Side-chain recognition between a minibinder and a bacterial PTS subunit IIA

Target, the bacterial PTS sugar transporter subunit IIA: MKLMDFLIPDAVEPNMKSTNKTDAIKELVALLKSAGAISNYDAVAKAILDREELGSTGIGEGIAVPHGKSELVDRVVAAFGRSEKGIDFQSEQDNIPARLIFLLVAPSGSSGPHLLALARISRLLRSKEFREKLLKSKSKSEILEIFRSED

Starting minibinder, 73 residues: QSSLRWLVRFAADFAGIDRTTARAAAEAFEDDDDVDDEELDDDVEEIASAPSDSEAKRRFLRMYERIKRRRRQ

Modelled complex:
Amino acid sequence: MKLMDFLIPDAVEPNMKSTNKTDAIKELVALLKSAGAISNYDAVAKAILDREELGSTGIGEGIAVPHGKSELVDRVVAAFGRSEKGIDFQSEQDNIPARLIFLLVAPSGSSGPHLLALARISRLLRSKEFREKLLKSKSKSEILEIFRSED
Amino acid sequence: QSSLRWLVRFAADFAGIDRTTARAAAEAFEDDDDVDDEELDDDVEEIASAPSDSEAKRRFLRMYERIKRRRRQ
Repeated sequence: MKLMDFLIPDAVEPNMKSTNKTDAIKELVALLKSAGAISNYDAVAKAILDREELGSTGIGEGIAVPHGKSELVDRVVAAFGRSEKGIDFQSEQDNIPARLIFLLVAPSGSSGPHLLALARISRLLRSKEFREKLLKSKSKSEILEIFRSED
Repeated sequence: QSSLRWLVRFAADFAGIDRTTARAAAEAFEDDDDVDDEELDDDVEEIASAPSDSEAKRRFLRMYERIKRRRRQ
């Protein structure tokens, strides 16, 4: 599974406005809605926020992967956001605010593609070079080119 | 890395592993200095590609037993 198989190009935000975890999730769900990847903002936002309450999806090193399941999608879809100041995702791993945020929505009843998407993101983000390229990018177009070049 | 610990928890949820076992497994992976990142990624991909829920559970538990045996030595 390649990153561009599930990342929605129109749902990439290089300059997130949110300053807290709840607003960050809402901002990225709104991007998926605007991009036409989901049909119901409220249902998807609730699913991801409910999952986040069970345990933080801040995975450390400035990265968060908020995610949830919805009957409203028939495949995994993802949005990406970058926060210049970082957002506290209350990671158990370290105290580094999340500056790179991948939000995923997966179909209800099948988690295989969801797990594979998370594994792909995790593998790419282990590269410090890849993370630094994303942090230094100047535009949505540049971010998308970074994603395509690593696929 | 910390990102791989979260993959163990996500894989446990996928495989239908009870929460107590899932937490113990994630802790075992985090405490094991010999866990290779690529080894864990391969295990997770095998679990994700399982053709059934029962096979996913079997693959997860096999992975967890391997780590437990390594720690006993």

The site centered on a helical stretch of the target that presented Leu115, Leu116, Leu118 and Ala119, with Ser111 and Gly112 at one end and Arg123 and Arg126 at the other. Beside it lay a strand bearing His67 and a loop bearing Ile59. The binder's first helix spanned these elements, while its third helix ran from the arginines to Gly112.

All structures and effects on binding described here were computed, and none was observed in an experiment. Each mutant was made from, and compared with, the baseline, meaning the best design up to that point.

(1) Trp6His and Phe10Leu altered two aromatic residues of the first helix. Trp6 had touched target Ser56 and Ile59 and hydrogen-bonded to the Gly58 backbone, while Phe10 had met His67 and Leu118. Predicted affinity was lower, and the starting design remained the baseline. The mutant could not be placed reliably on the target. Shrinking both side chains may have removed too much nonpolar surface.

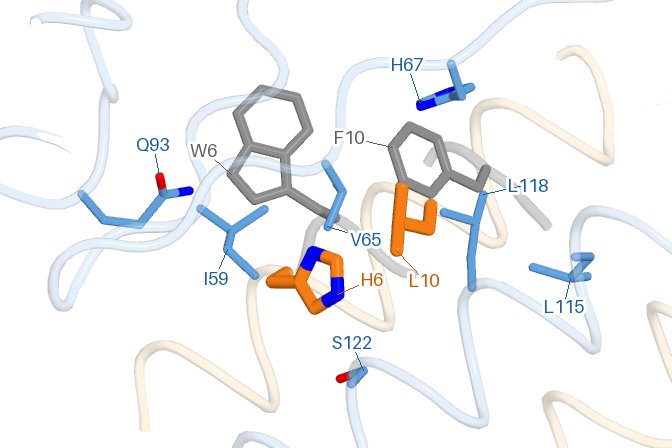
Trp6His and Phe10Leu near target Ile59, His67 and Leu118, with old side chains in gray, new ones in orange and target residues in blue. In every panel, a dashed line is a polar contact in that particular model; the text goes by what most predictions agree on, which may be fewer bonds.

(2) Glu45Lys and Ile47Arg lay in the third helix, where Glu45 had rested against target Leu116 and Ile47 had grazed Leu115. The pair gave a much lower predicted affinity and was dropped. No dependable bound structure emerged. Added positive charge may have suited neither the leucines nor nearby target Arg123.

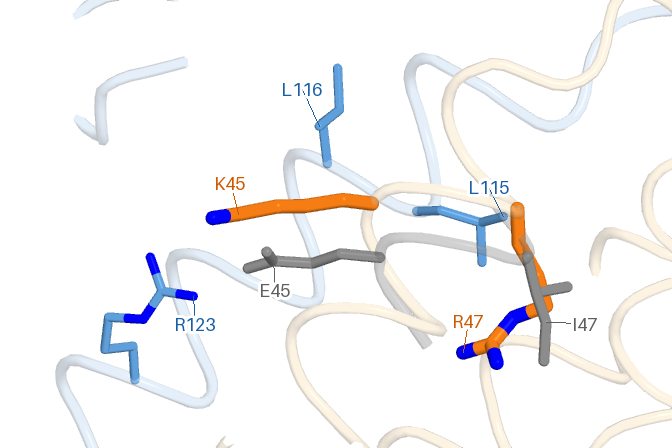
Glu45Lys and Ile47Arg with target Leu115, Leu116 and Arg123.

(3) Ser3Leu was combined with Trp6Phe. Ser3 had only brushed target Ile59, Ser122 and Arg126, and Trp6 had lain along the Ser56 to Ile59 loop. Predicted affinity was much higher, and this mutant became the baseline. Leu3 reached target Ile59, Ile63, Leu125 and Arg126, while Phe6 met Ile59 and Val65. Binder Ser2 also gained a hydrogen bond to target Glu61. Fuller coverage of a hydrophobic patch probably outweighed the loss of the tryptophan's hydrogen bond, although the share of each substitution was unresolved.

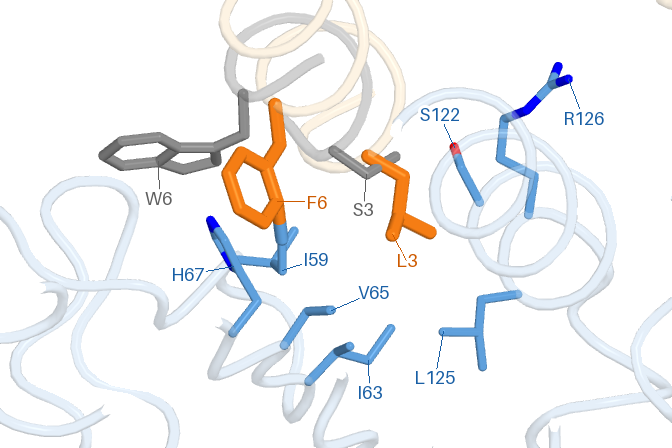
Ser3Leu and Trp6Phe with target Ile59, Ile63, Val65, Leu125 and Arg126.

(4) Leu7Val shortened a first-helix side chain that had touched target Leu118, Ala119 and Ser122. The baseline was kept, as predicted affinity was lower. Val7 made only glancing contact with Ala119 and Ser122, and binder Leu3 now touched Ser122. Valine apparently lacked the reach to fill the space between the two helices.

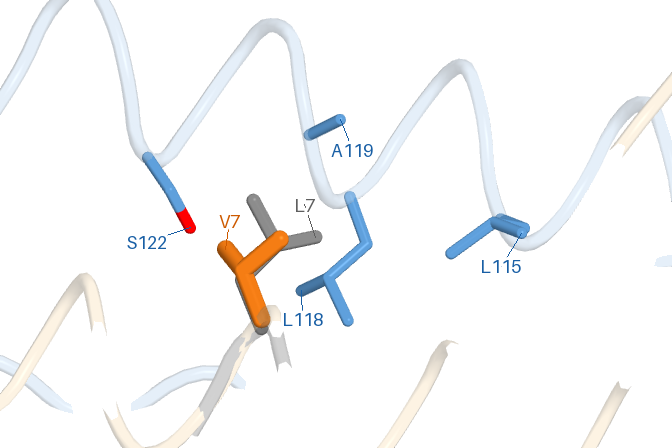
Leu7Val with target Leu118, Ala119 and Ser122.

(5) Leu3Gln, Phe6Lys, Leu7Val and Ala48Gln were introduced together. Leu3 and Phe6 had covered the patch around target Ile59, Leu7 had lain against the target helix, and Ala48, in the third helix, had met Gly112, Leu115 and Leu116. Predicted affinity fell far below the baseline, and none was retained. The binding mode was uncertain. Three polar groups in largely nonpolar surroundings offered a plausible cause, but no single one could be blamed.

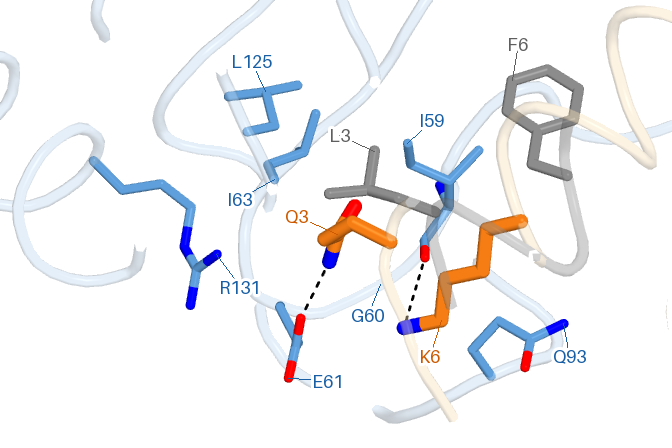
Leu3Gln and Phe6Lys with target Ile59, Glu61, Ile63 and Leu125.

(6) Phe14His changed the first-helix ring that had contacted target Ser111, Gly112 and Leu115. This raised predicted affinity, making the mutant the new baseline. His14 gave up Gly112 but stayed against Ser111 and Leu115, and it formed a hydrogen bond to Ser111. An imidazole seemed suited to this border between polar and nonpolar surface, offering both a flat face and a partner for the hydroxyl.

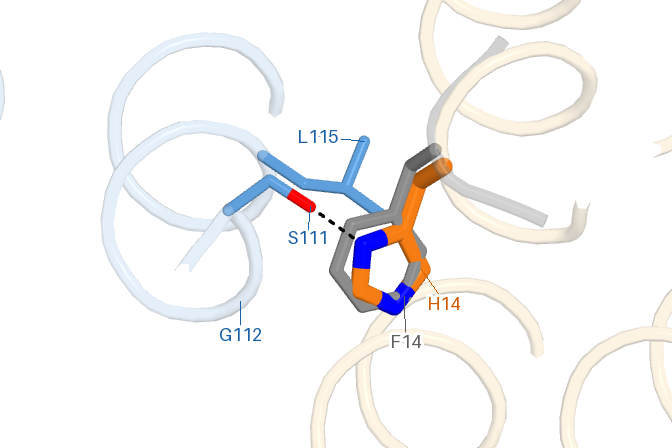
Phe14His with target Ser111, Gly112 and Leu115.

(7) Ser2Pro, at the start of the first helix, replaced a residue that had touched target Ile59 and hydrogen-bonded to Glu61. Predicted affinity was essentially unchanged, and serine stayed. Pro2 lay against both residues without the hydrogen bond. Proline is readily accommodated in a helix's first turn, and its ring contacts may have offset the loss.

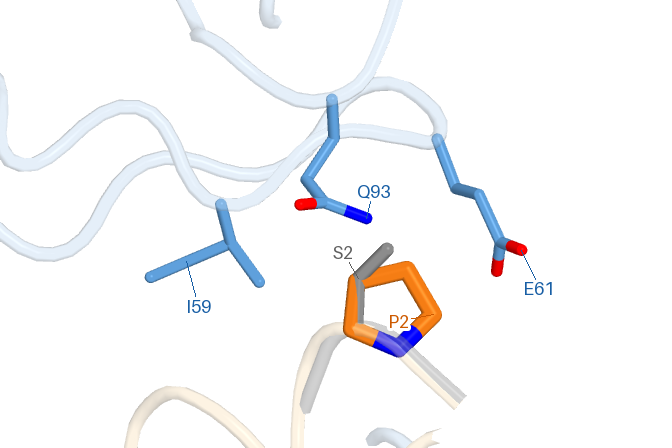
Ser2Pro with target Ile59, Glu61 and Gln93.

(8) Phe6Val was paired with Ala48Met. In this baseline Phe6 had spanned target Ile59, Val65, His67 and Leu118, and Ala48 had sat against Gly112, Leu115 and Leu116. A much lower predicted affinity left the baseline in place. No trustworthy arrangement of the complex was found. Valine could have left a gap, methionine could have crowded a close approach, or both.

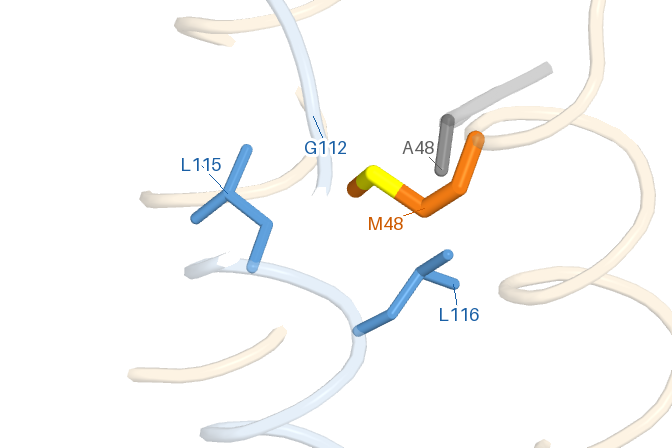
Ala48Met with target Gly112, Leu115 and Leu116.

(9) Arg5Lys and Leu7Lys placed two lysines in the first helix. Arg5 had skimmed target Gln93, and Leu7 had contacted Ala119. Predicted affinity was much lower, and both were set aside. Lys5 behaved like the arginine, but Lys7 met target Ser122 and brought its charge close to Arg126. Binder His14 lost its hydrogen bond and Phe6 lost target His67, although Arg9 gained a salt bridge to target Glu92. Repulsion and lost nonpolar contact at position 7 were the likelier causes.

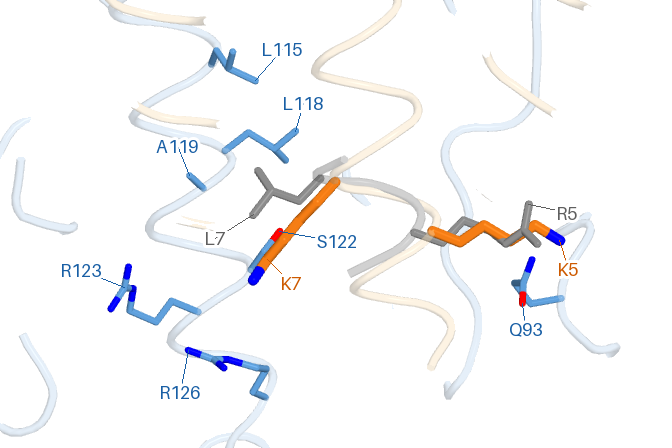
Arg5Lys and Leu7Lys with target Gln93, Ala119, Ser122 and Arg126.

(10) Arg19Glu reversed a charge in the second helix, at a position with no persistent target contact. It made no appreciable difference to predicted affinity and was not adopted. Glu19 likewise stayed clear of the target, which presumably explained the indifference.

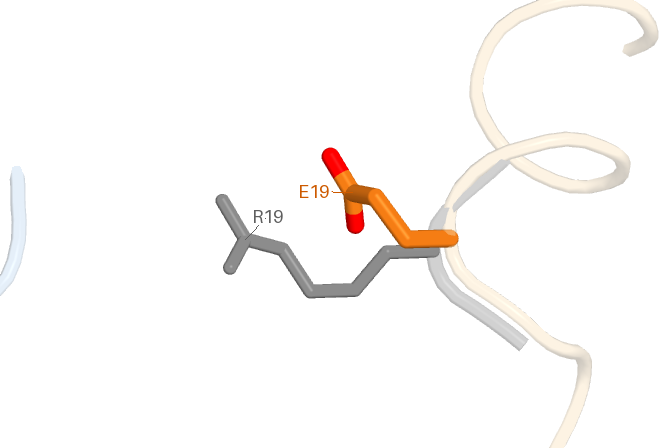
Arg19Glu, with no target residue close enough to be drawn.

(11) Arg5Ala, Leu7Phe, Ala11Glu and Glu45Asp made up the next mutant. The original residues had touched, respectively, target Gln93 (faintly), Ala119, Leu115 and Leu116. Predicted affinity came out much lower, so the baseline stood. The complex could not be modelled with confidence. A bulky ring at position 7 and a carboxylate facing Leu115 were reasonable suspects, though neither was tested alone.

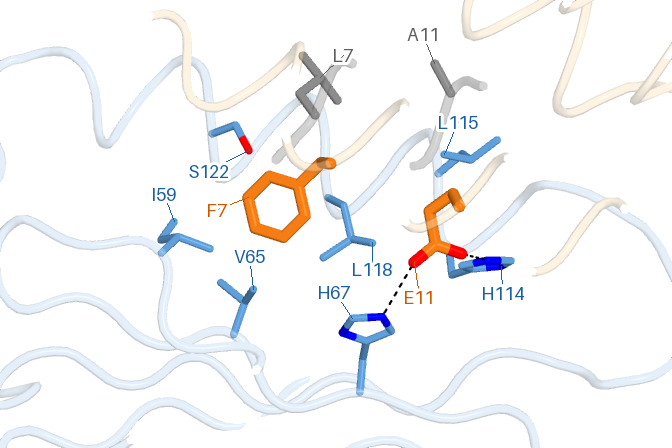
Leu7Phe and Ala11Glu with target Leu115, Leu118 and Ser122.

(12) Leu3Glu put an acid where leucine had contacted target Ile59, Leu125 and Arg126. The result was a much lower predicted affinity, and leucine was kept. Glu3 formed a salt bridge with target Arg131 and a backbone hydrogen bond to Ser122, but it lost Ile59 and approached the like-charged Glu61. Binder Ser2 lost its hold on Ile59 and Glu61, and Phe6 lost target Leu118. The new ion pair apparently could not repay the repulsion and the disturbed packing.

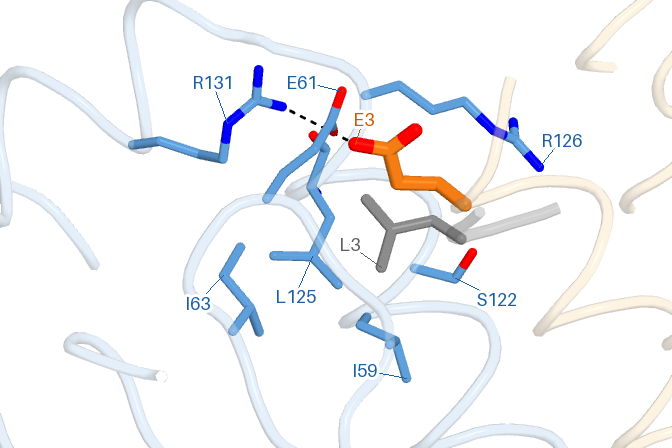
Leu3Glu with target Ile59, Glu61, Leu125, Arg126 and Arg131.

(13) Phe6Leu and Phe10Val exchanged two rings for aliphatic groups. Phe6 had touched target Ile59, Val65, His67 and Leu118, and Phe10 had touched His67, His114, Leu115 and Leu118. Predicted affinity was lower, and the baseline did not change. Leu6 kept only His67 and Leu118, Val10 kept only the two leucines, and binder Ser2 lost its hydrogen bond. The smaller pair probably covered too little of the surface between the target's loop and helix.

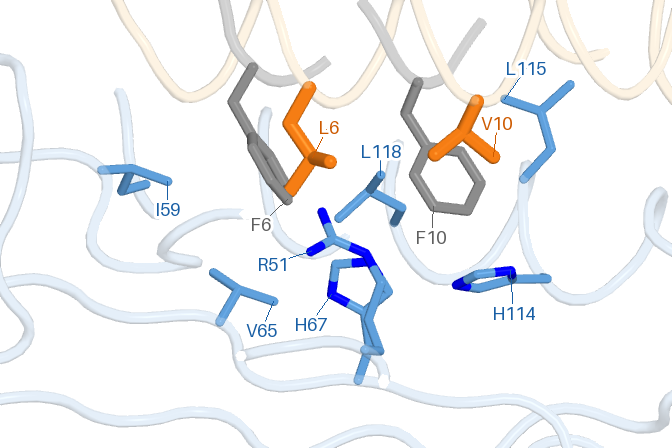
Phe6Leu and Phe10Val with target Ile59, Val65, His67, His114, Leu115 and Leu118.

(14) Arg5Ile accompanied Asp37Pro. Arg5 had been marginally in touch with target Gln93, whereas Asp37, in the third helix, had formed salt bridges with Arg123 and Arg126. With predicted affinity lower, neither was carried forward. Ile5 remained peripheral, Pro37 merely grazed Arg126, and binder Phe6 lost target His67. The missing salt bridges were the most direct explanation, though proline may also have disturbed the helix.

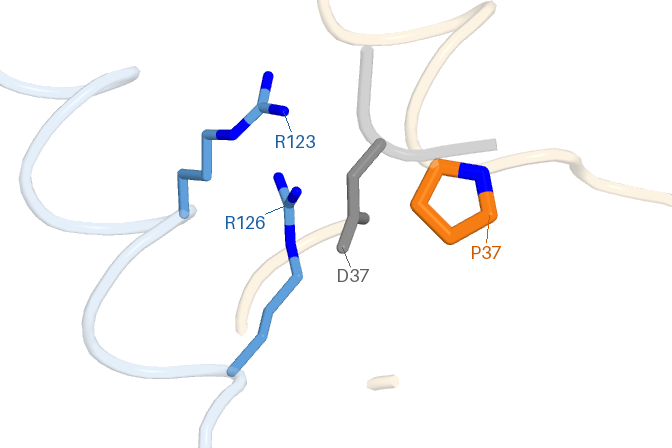
Asp37Pro with target Arg123 and Arg126.

(15) Asp33Pro altered a binder loop residue that had made no lasting contact with the target. Predicted affinity stayed about level, and the baseline was retained. Pro33 was equally uninvolved, and the loop seemed to tolerate its rigidity.

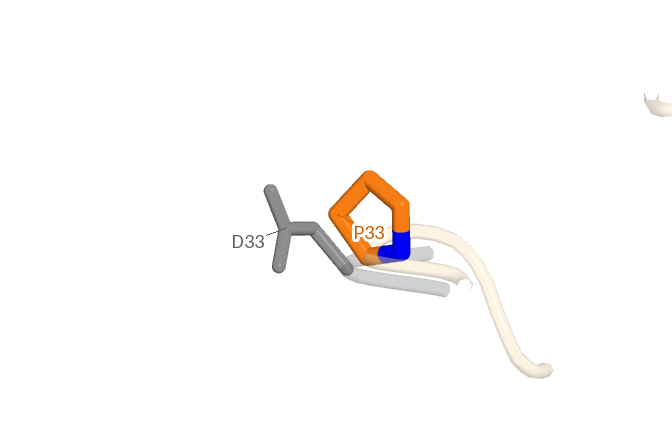
Asp33Pro, with no target residue near enough to be shown.

(16) Arg5His, Phe10Met, Asp13Glu and Asp37Glu were made at once. Arg5 had brushed target Gln93, Phe10 had met His67, His114, Leu115 and Leu118, Asp13 had lacked a steady partner, and Asp37 had paired with Arg123 and Arg126. Predicted affinity was higher, and all four entered the baseline. His5 and Glu13 remained as peripheral as their predecessors, Met10 touched only Leu118, and Glu37 bridged only to Arg126. These sparser contacts did not explain the gain. Methionine and glutamate favor helices, which may have helped, but no substitution could be credited individually.

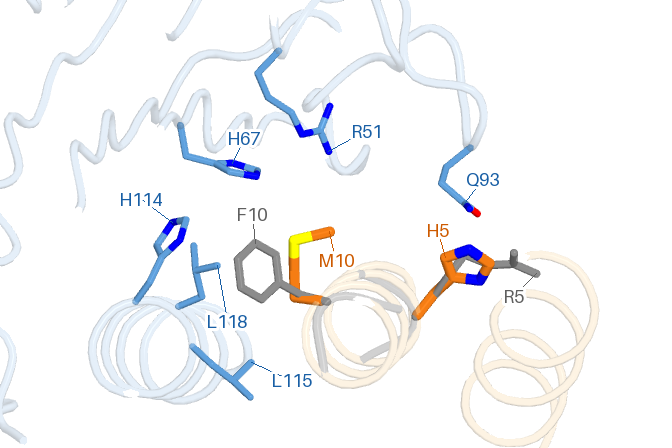
Arg5His and Phe10Met with target His67, Gln93, His114, Leu115 and Leu118.

(17) Ser2Pro was combined with Asp53Leu. Ser2 had contacted target Ile59 and hydrogen-bonded to Glu61, while Asp53, in the fourth helix, had made no regular contact. Predicted affinity hardly moved, and neither was taken up. Pro2 touched Ile59, Glu61 and Gln93, and Leu53 stayed off the target. As before, proline's contacts appeared to stand in for the hydrogen bond.

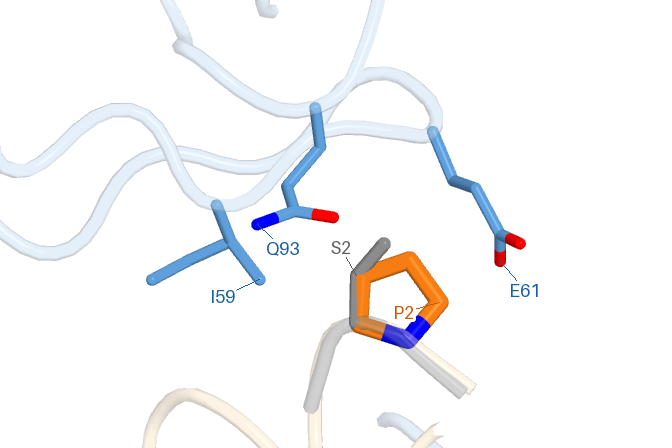
Ser2Pro beside target Ile59, Glu61 and Gln93.

(18) Phe6Val, on its own, removed the ring that had bridged target Ile59, Val65, His67 and Leu118. Predicted affinity was much lower, and phenylalanine remained. Val6 scarcely reached even Leu118. Binder Ser2 lost its contacts with Ile59 and Glu61, and Leu3 lost target Leu125, despite some new contacts along the target helix. The ring thus appeared both to fill space and to position the start of the first helix. The same loss might have sufficed to explain mutant 8.

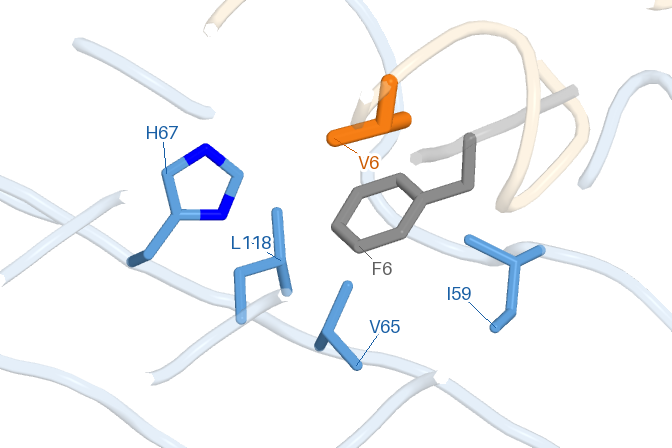
Phe6Val with target Ile59, Val65, His67 and Leu118.

(19) Leu3Asp replaced a residue that had lain against target Ile59, Leu125 and Arg126, with a backbone hydrogen bond to Ser122. It lowered predicted affinity and was discarded. Asp3 formed a salt bridge with Arg126 but gave up the other three partners. Binder His5 and Arg23 gained polar links to target Gln93 and Glu92, while Leu4 and Ala48 each lost a contact. As with glutamate, ion pairing seemed a poor exchange for hydrophobic burial.

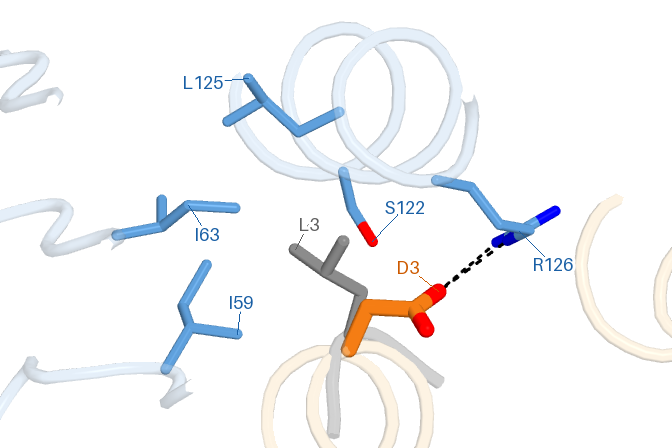
Leu3Asp with target Ile59, Ser122, Leu125 and Arg126.

The best design overall was mutant 16, which carried Ser3Leu, Arg5His, Trp6Phe, Phe10Met, Asp13Glu, Phe14His and Asp37Glu. Its predicted affinity was much higher than that of the starting design, and its interface was modelled with confidence.

Final sequence: QSLLHFLVRMAAEHAGIDRTTARAAAEAFEDDDDVDEEELDDDVEEIASAPSDSEAKRRFLRMYERIKRRRRQ

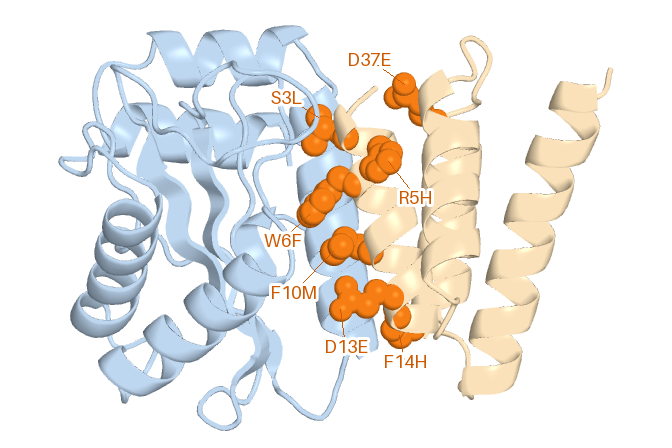
The whole final complex, with the target in pale blue, the binder in pale orange and side chains that differ from the start as orange spheres.

The predictions favored a hydrophobic face on the binder's first helix. Position 3 was best served by leucine against target Ile59 and Leu125, position 6 by phenylalanine across Ile59, Val65, His67 and Leu118, and position 7 by leucine over Ala119. Position 10 accepted either phenylalanine or methionine against Leu118. Small residues at binder positions 11 and 48, together with Val44, lay against target Leu115, although larger replacements at 11 and 48 were tried only alongside other changes.

At the edges, the predictions favored polar partners: histidine at position 14 for target Ser111, and an acid at position 37 for Arg126, which binder Asp41 also engaged. Position 2 took serine or proline, and positions 19, 33 and 53 appeared tolerant. The changes to avoid, on this computed evidence, were shrinking Phe6 or Leu7, putting an acid at position 3 even where it gained a salt bridge, and probably bringing positive charge near the target's arginines.